User: The target is a calcineurin-like phosphoesterase domain-containing protein from Alphaproteobacteria.

Target sequence: MIVAQVSDIHAAPGNDNMSRLARAVSWLAEVKPDAIVVSGDLIDEGWIEGYAEIGSRLNELNCPVLVVPGNSDNRHALSSAFTNRHGQVDNCEAVHFRAEFGTIRLVGLDTSLSGSAAGDVAQHLDWLKQALDLPGAQSTLIFTHHHVVPCGIPPMDAVIAQGREELSAMLTQRSLRPLAISSGHVHRPMSAALAAIPTHICGSICAANPLWFGGPSVPAVNDPPMIMVHRFAADGLVSSHVGV

Starting nanobody, numbered sequentially along the chain: QVQLVESGGGLVQPGGSLRLSCAASGSDFRNIEYGWYRQAPGKQRELVAHINTYGSTNYADSVKGRFTISRDNAKNTVYLQMNSLKPEDTAVYYCNEEGTLAPGGITVYYYGLQSWGQGTQVTVSS

Advisor: Every structure and effect described here comes from computational prediction, and none has been measured.

User: What does T107E do in the first round?

Advisor: It is predicted to be strongly deleterious. T107, in the binder's CDR3, makes a backbone-to-backbone hydrogen bond with target E100. With glutamate there, the calculation finds no reliable placement for the nanobody. A negative charge beside E100 may be repelled, and threonine also suits an extended strand better, but without a dependable structure both explanations are guesses. The starting design remains the incumbent.

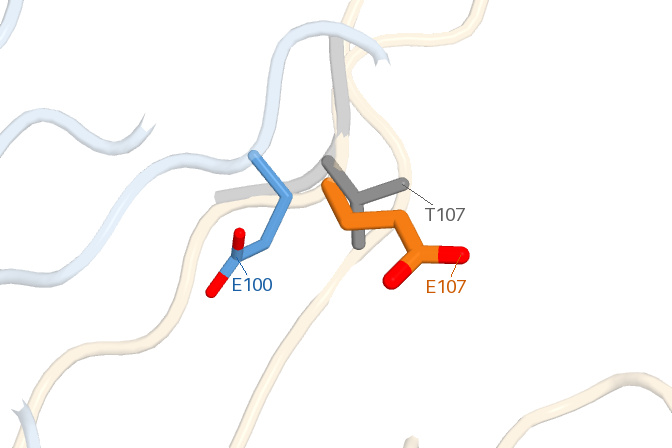
T107E is shown with target E100, with the old side chain in gray, the new one in orange and the target in blue. In every panel, a dashed line is a polar contact in that particular model; the text goes by what most predictions agree on, which may be fewer bonds.

User: How does A102L fare?

Advisor: It scores above the start and becomes the incumbent. A102 in CDR3 only grazes target P64, whereas leucine reaches far enough to rest against it, a nonpolar contact that may explain the gain. Other contacts shift too. Binder I106 picks up target M1, and binder Y110 trades target V95 and a hydrogen bond to the V67 backbone for contact with R85. Binder Y111 loses its hydrogen bond to target R98.

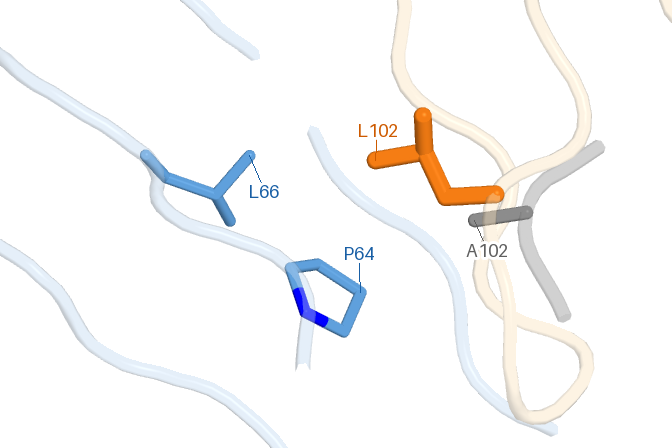
A102L is shown beside target P64 and L66.

User: With L102 in place, what about E97Y?

Advisor: The calculation disfavors it, so E97 stays. In the incumbent, this CDR3 glutamate lies against target R85 and forms a salt bridge with it. Tyrosine keeps the contact and has a hydrogen bond involving the backbone, but it cannot offer an opposite charge. Losing that pairing is the likely cost.

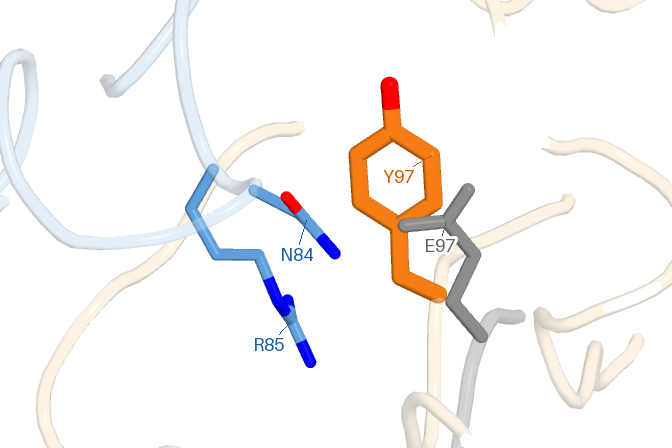
E97Y is shown with target N84 and R85.

User: What happens with G112N?

Advisor: It is predicted to be neutral. G112 in CDR3 sits at the edge of contact with target Q88, C92 and A94, and asparagine adds a hydrogen bond to target E93. Such a bond may gain little if both partners could otherwise bond to water. The incumbent keeps its glycine.

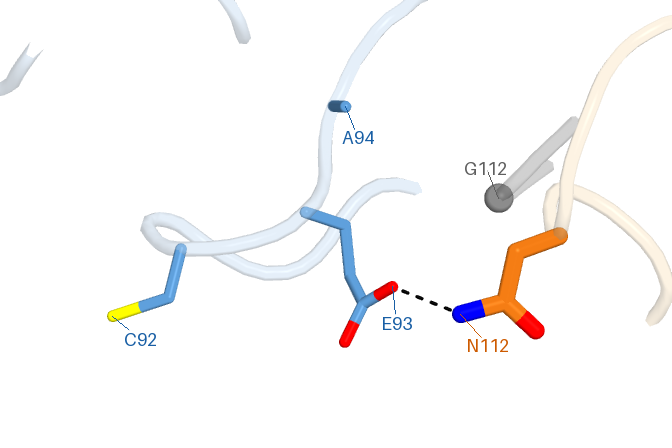
G112N is shown alongside target C92, E93 and A94.

User: And Y109A?

Advisor: This change is predicted to be beneficial and is carried forward. Like the tyrosine, alanine at this CDR3 position pairs its backbone with target R98 and lies against that residue. The differences appear elsewhere: binder E33 gains a salt bridge with R98, binder L47 meets target Q130, and binder H50 meets target L134. Meanwhile the binder gives up the E97 salt bridge to target R85, the L102 contact with target P64 and the I106 contact with target M1. Removing the ring seemingly lets the body of the nanobody settle against the target.

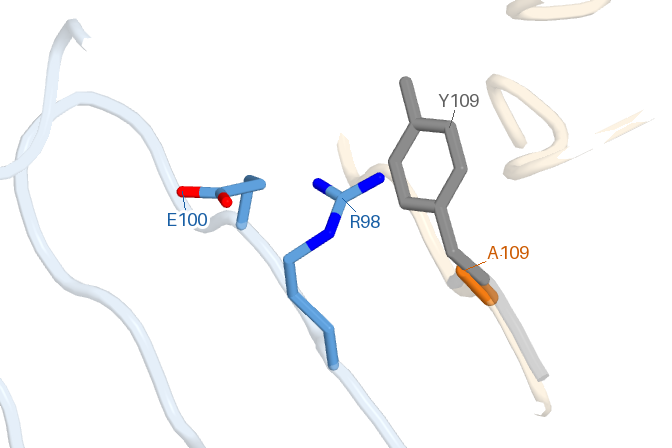
Y109A is shown with target R98 and E100.

User: How does Y111I compare with the new incumbent?

Advisor: It scores far below it and is dropped. Y111 in CDR3 pairs its backbone with target H96, lies against H96 and W127, and in this incumbent again hydrogen bonds to target R98. Isoleucine preserves the backbone pairing and the W127 contact, but loses the packing with H96 and the bond to R98. The site appears to need both the broad ring and the polar tip of tyrosine, though this change cannot separate the two.

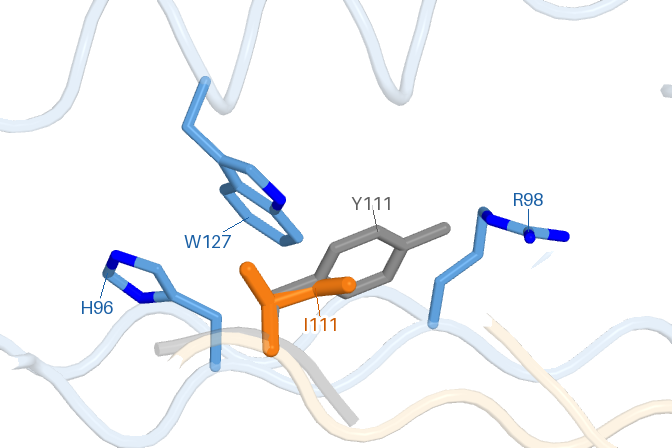
Y111I is shown among target H96, R98 and W127.

User: What is the effect of I106T?

Advisor: The calculation sees no real difference, and I106 is retained. This CDR3 isoleucine rests on target P64 and F101. Threonine, similarly branched but smaller and more polar, keeps only F101. That suggests the P64 contact contributes little from this position.

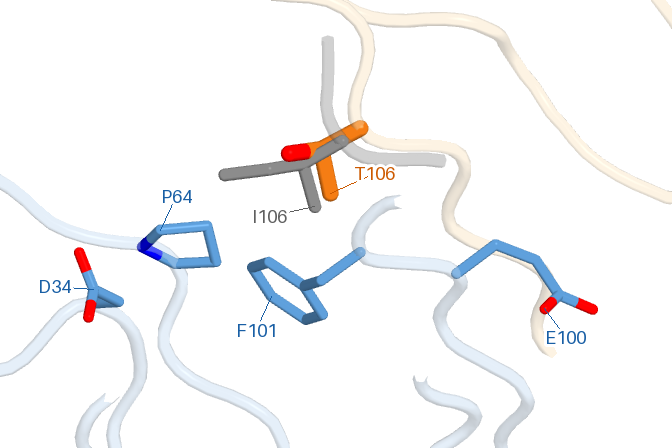
I106T is shown with target D34, P64, E100 and F101.

User: What about Q114L?

Advisor: Its predicted effect is neutral, leaving the incumbent as it is. Q114 in CDR3 just brushes target R85, and leucine makes similarly faint contact with R85 and E93. Neither side chain engages the target firmly, and a greasy one has little to gain between charged residues.

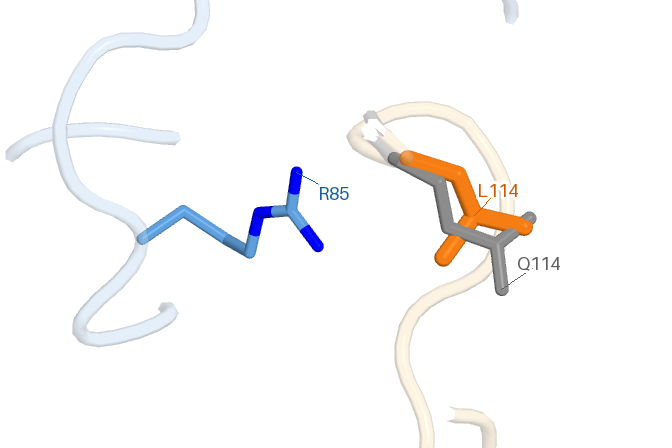
Q114L is shown near target R85.

User: How does E33N turn out?

Advisor: It is strongly disfavored by the calculation, so E33 stays. This CDR1 glutamate forms the salt bridge with target R98, while the shorter, uncharged asparagine holds no stable contact with the target. Binder E98 takes over, with a salt bridge and a backbone hydrogen bond to R98, and binder L102 returns to target P64. However, binder L47, T107 and A109 lose their packing with target Q130, E100 and R98, respectively. A substitute salt bridge apparently falls short, perhaps because E33 also holds the neighboring contacts in position.

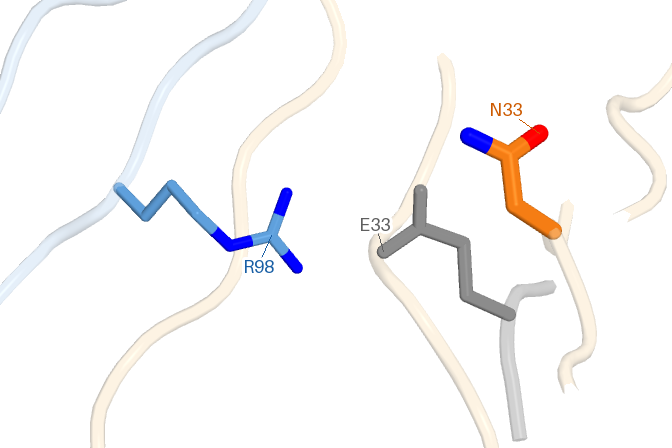
E33N is shown with target R98.

User: What does L113Y do?

Advisor: It scores level with the incumbent and is not adopted. L113 in CDR3 nestles among target S79, T83, R85, C92 and V95, whereas tyrosine lies against R85 alone. An aromatic ring can pair well with arginine, which might compensate, but the contacts do not establish why so much can be lost at no cost.

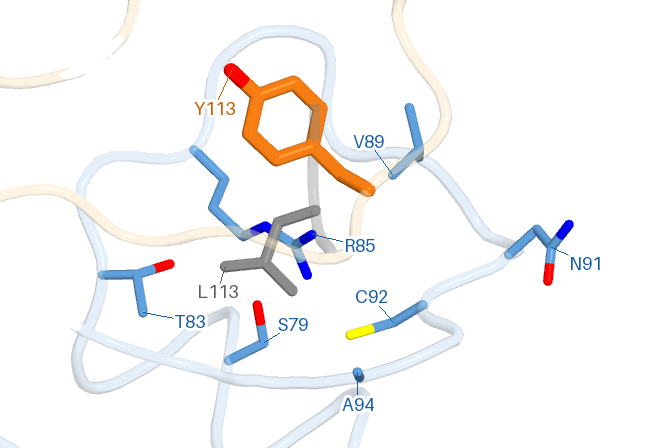
L113Y is shown with target S79, T83, R85, V89, N91, C92 and A94.

User: And N58W?

Advisor: The calculation favors it, and it joins L102 and A109 in the incumbent. N58 in CDR2 already touches L134 and P135 in a target loop. Tryptophan keeps both and extends to target D133. Its large, flat ring is a natural partner for leucine and proline, and probably covers more of their nonpolar surface than the small amide can.

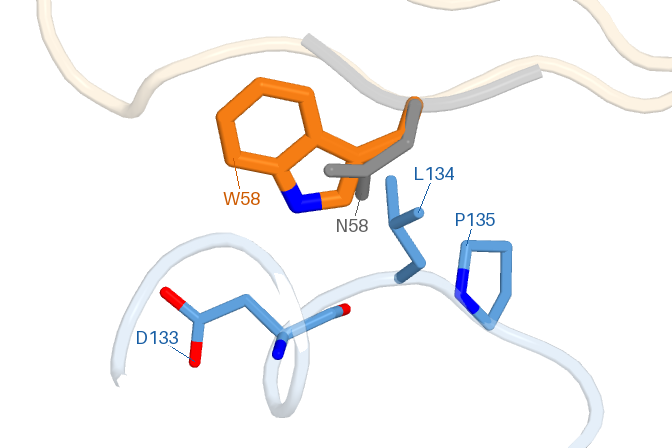
N58W is shown beside target D133, L134 and P135.

User: Back in CDR3, what about I106R?

Advisor: It is predicted to be deleterious, so isoleucine remains. Arginine still contacts target P64 and F101, but further along the loop binder G112 loses its backbone hydrogen bond with target A94. Since threonine is tolerated here, polarity alone is unlikely to be the problem. A long, charged side chain may sit poorly on this nonpolar patch and disturb the loop.

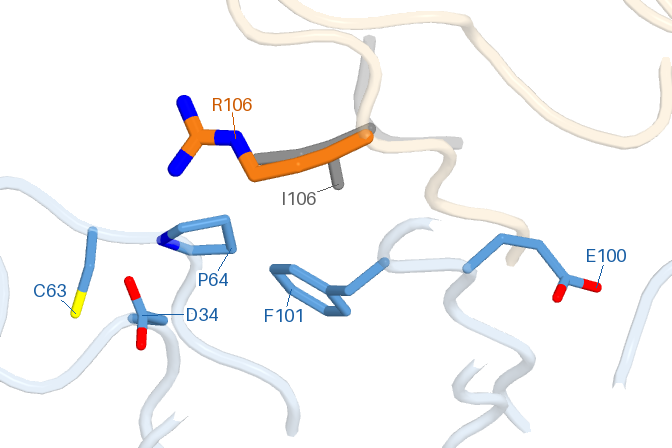
I106R is shown with target D34, C63, P64, E100 and F101.

User: What comes of A109V?

Advisor: It falls far below the incumbent, which keeps alanine. Valine retains the backbone pairing and packing with target R98. Elsewhere, binder S56 reaches target P135, binder W58 reaches target Q130, and binder E98 gains a backbone hydrogen bond to R98. But binder G112 loses its backbone bonds with target E93 and A94, and binder L113 leaves target C92. Even modest extra bulk at 109 seems to shift the nanobody and loosen the far end of CDR3.

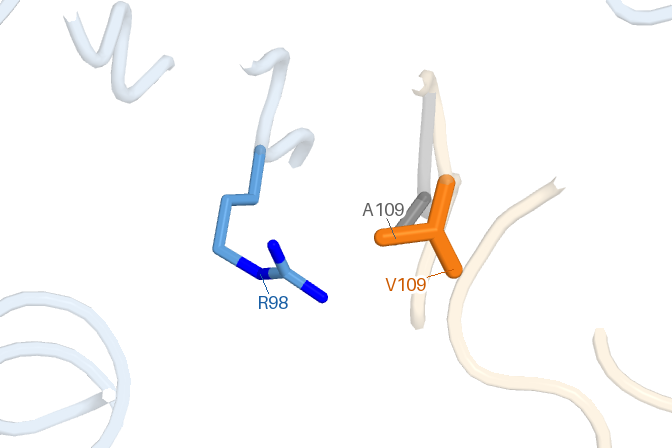
A109V is shown against target R98.

User: How does Y110F do?

Advisor: It comes out neutral in the prediction, and Y110 is kept. This CDR3 tyrosine lies against target T83, V95 and F97. Phenylalanine keeps T83 and F97, exchanges V95 for L66, and has a backbone hydrogen bond to target R85. Binder W58 moves from target P135 to Q130, binder E97 gains a backbone bond to R85, and binder Y111 meets F97. Binder G112 loses its backbone bonds to target E93 and A94, so that loss is not always costly. The hydroxyl looks dispensable on this largely nonpolar surface.

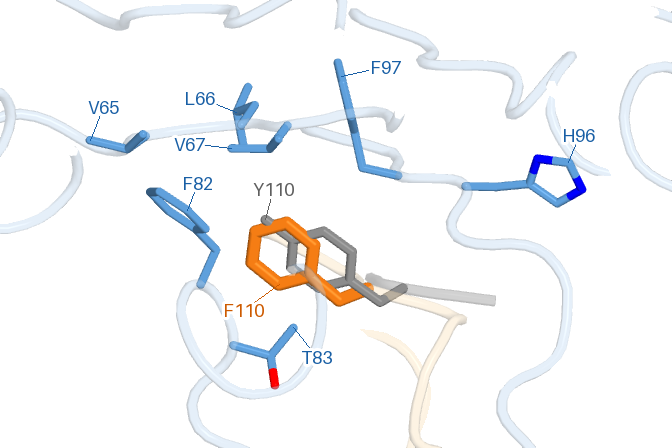
Y110F is shown with target V65, L66, V67, F82, T83, H96 and F97.

User: What about A109W?

Advisor: The predicted effect is strongly deleterious, and A109 stays. Tryptophan keeps the backbone pairing with target R98, but its side chain rests on target W127 instead. Binder Y111 loses its hydrogen bond to R98, and binder G112 its backbone bond with target E93. Binder W58 slips from target P135 to Q130, while binder S56 meets P135. Alanine outscores tyrosine, valine and tryptophan here, suggesting that anything bulkier crowds the arrangement around R98.

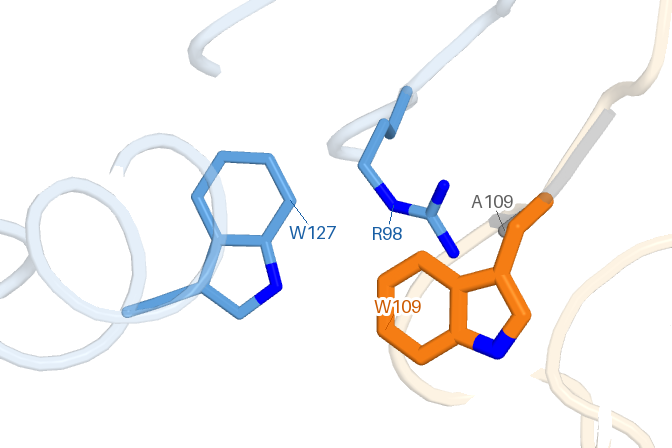
A109W is shown with target R98 and W127.

User: What does L113V change?

Advisor: The calculation rates it on a par with the incumbent, so leucine is retained. L113 now touches target S79, T83, R85, V89 and C92. The shorter valine reaches only R85 and V95, and binder G112 loses its backbone bonds with target E93 and A94. With tyrosine also neutral, this position seems tolerant of size despite its many neighbors. Contact with R85 is what all three side chains share.

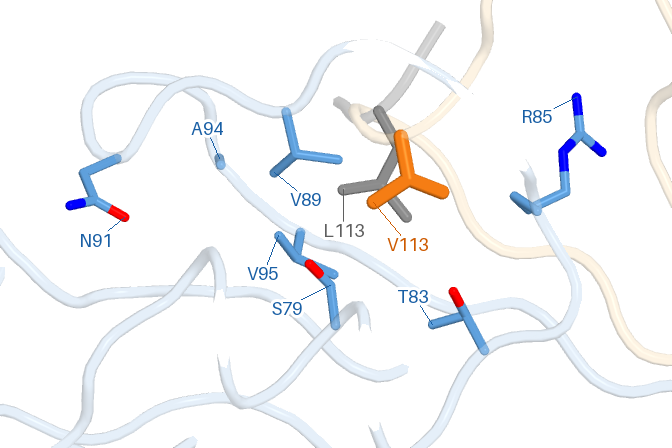
L113V is shown among target S79, T83, R85, V89, N91, A94 and V95.

User: And G99A?

Advisor: It scores far below the incumbent and is set aside. Glycine and alanine at this CDR3 position both only skim target R98. Yet binder L47 loses target Q130, binder A109 loses its packing with R98, and binder G112 loses its backbone bond with target A94. The direct contacts do not explain this. Glycine may allow a backbone shape or a tight fit that an added methyl group prevents.

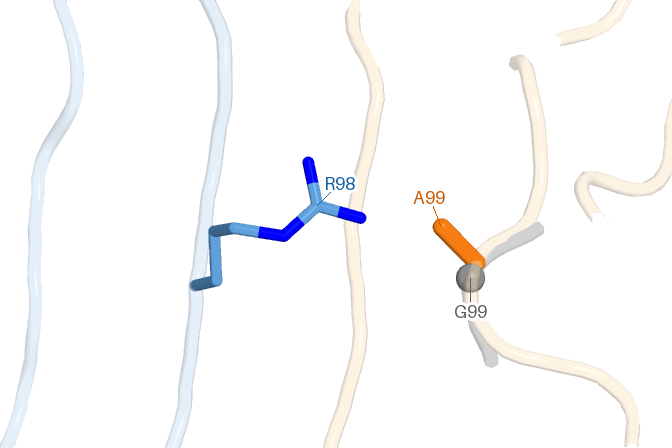
G99A is shown near target R98.

User: Which design is best overall?

Advisor: The one carrying A102L+Y109A+N58W. It scores far above the start, and its interface is predicted with confidence.

Final sequence: QVQLVESGGGLVQPGGSLRLSCAASGSDFRNIEYGWYRQAPGKQRELVAHINTYGSTWYADSVKGRFTISRDNAKNTVYLQMNSLKPEDTAVYYCNEEGTLLPGGITVAYYGLQSWGQGTQVTVSS

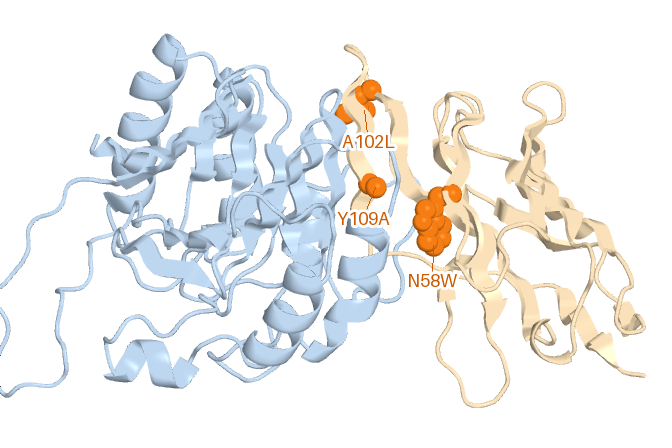
The final complex is shown with the target in pale blue, the binder in pale orange and the side chains that differ from the start as orange spheres.

User: What does this target want from a binder?

Advisor: The predictions favor a CDR3 that runs alongside the target's strand, with binder T107, A109 and Y111 pairing through their backbones with target E100, R98 and H96. Target R98 is central, and the preferred arrangement has an acid at binder 33, tyrosine at 111, a side chain as small as alanine at 109 and glycine at 99.

Around that core, they favor tryptophan at binder 58 against target D133, L134 and P135, with binder L47 and H50 meeting target Q130 and L134. Binder V108 covers target L66, and either tyrosine or phenylalanine at 110 suits target T83 and F97. Leucine at binder 102 and glutamate at 97 are each preferred when tested, although their contacts with target P64 and R85 are absent from the final model. Binder 112, 113 and 114 tolerate the changes tried, and 106 accepts isoleucine or threonine.

The changes predicted to cost most are glutamate at binder 107, added bulk at 99 or 109, isoleucine at 111 and asparagine in place of the acid at 33. Arginine at 106 and tyrosine at 97 are also disfavored.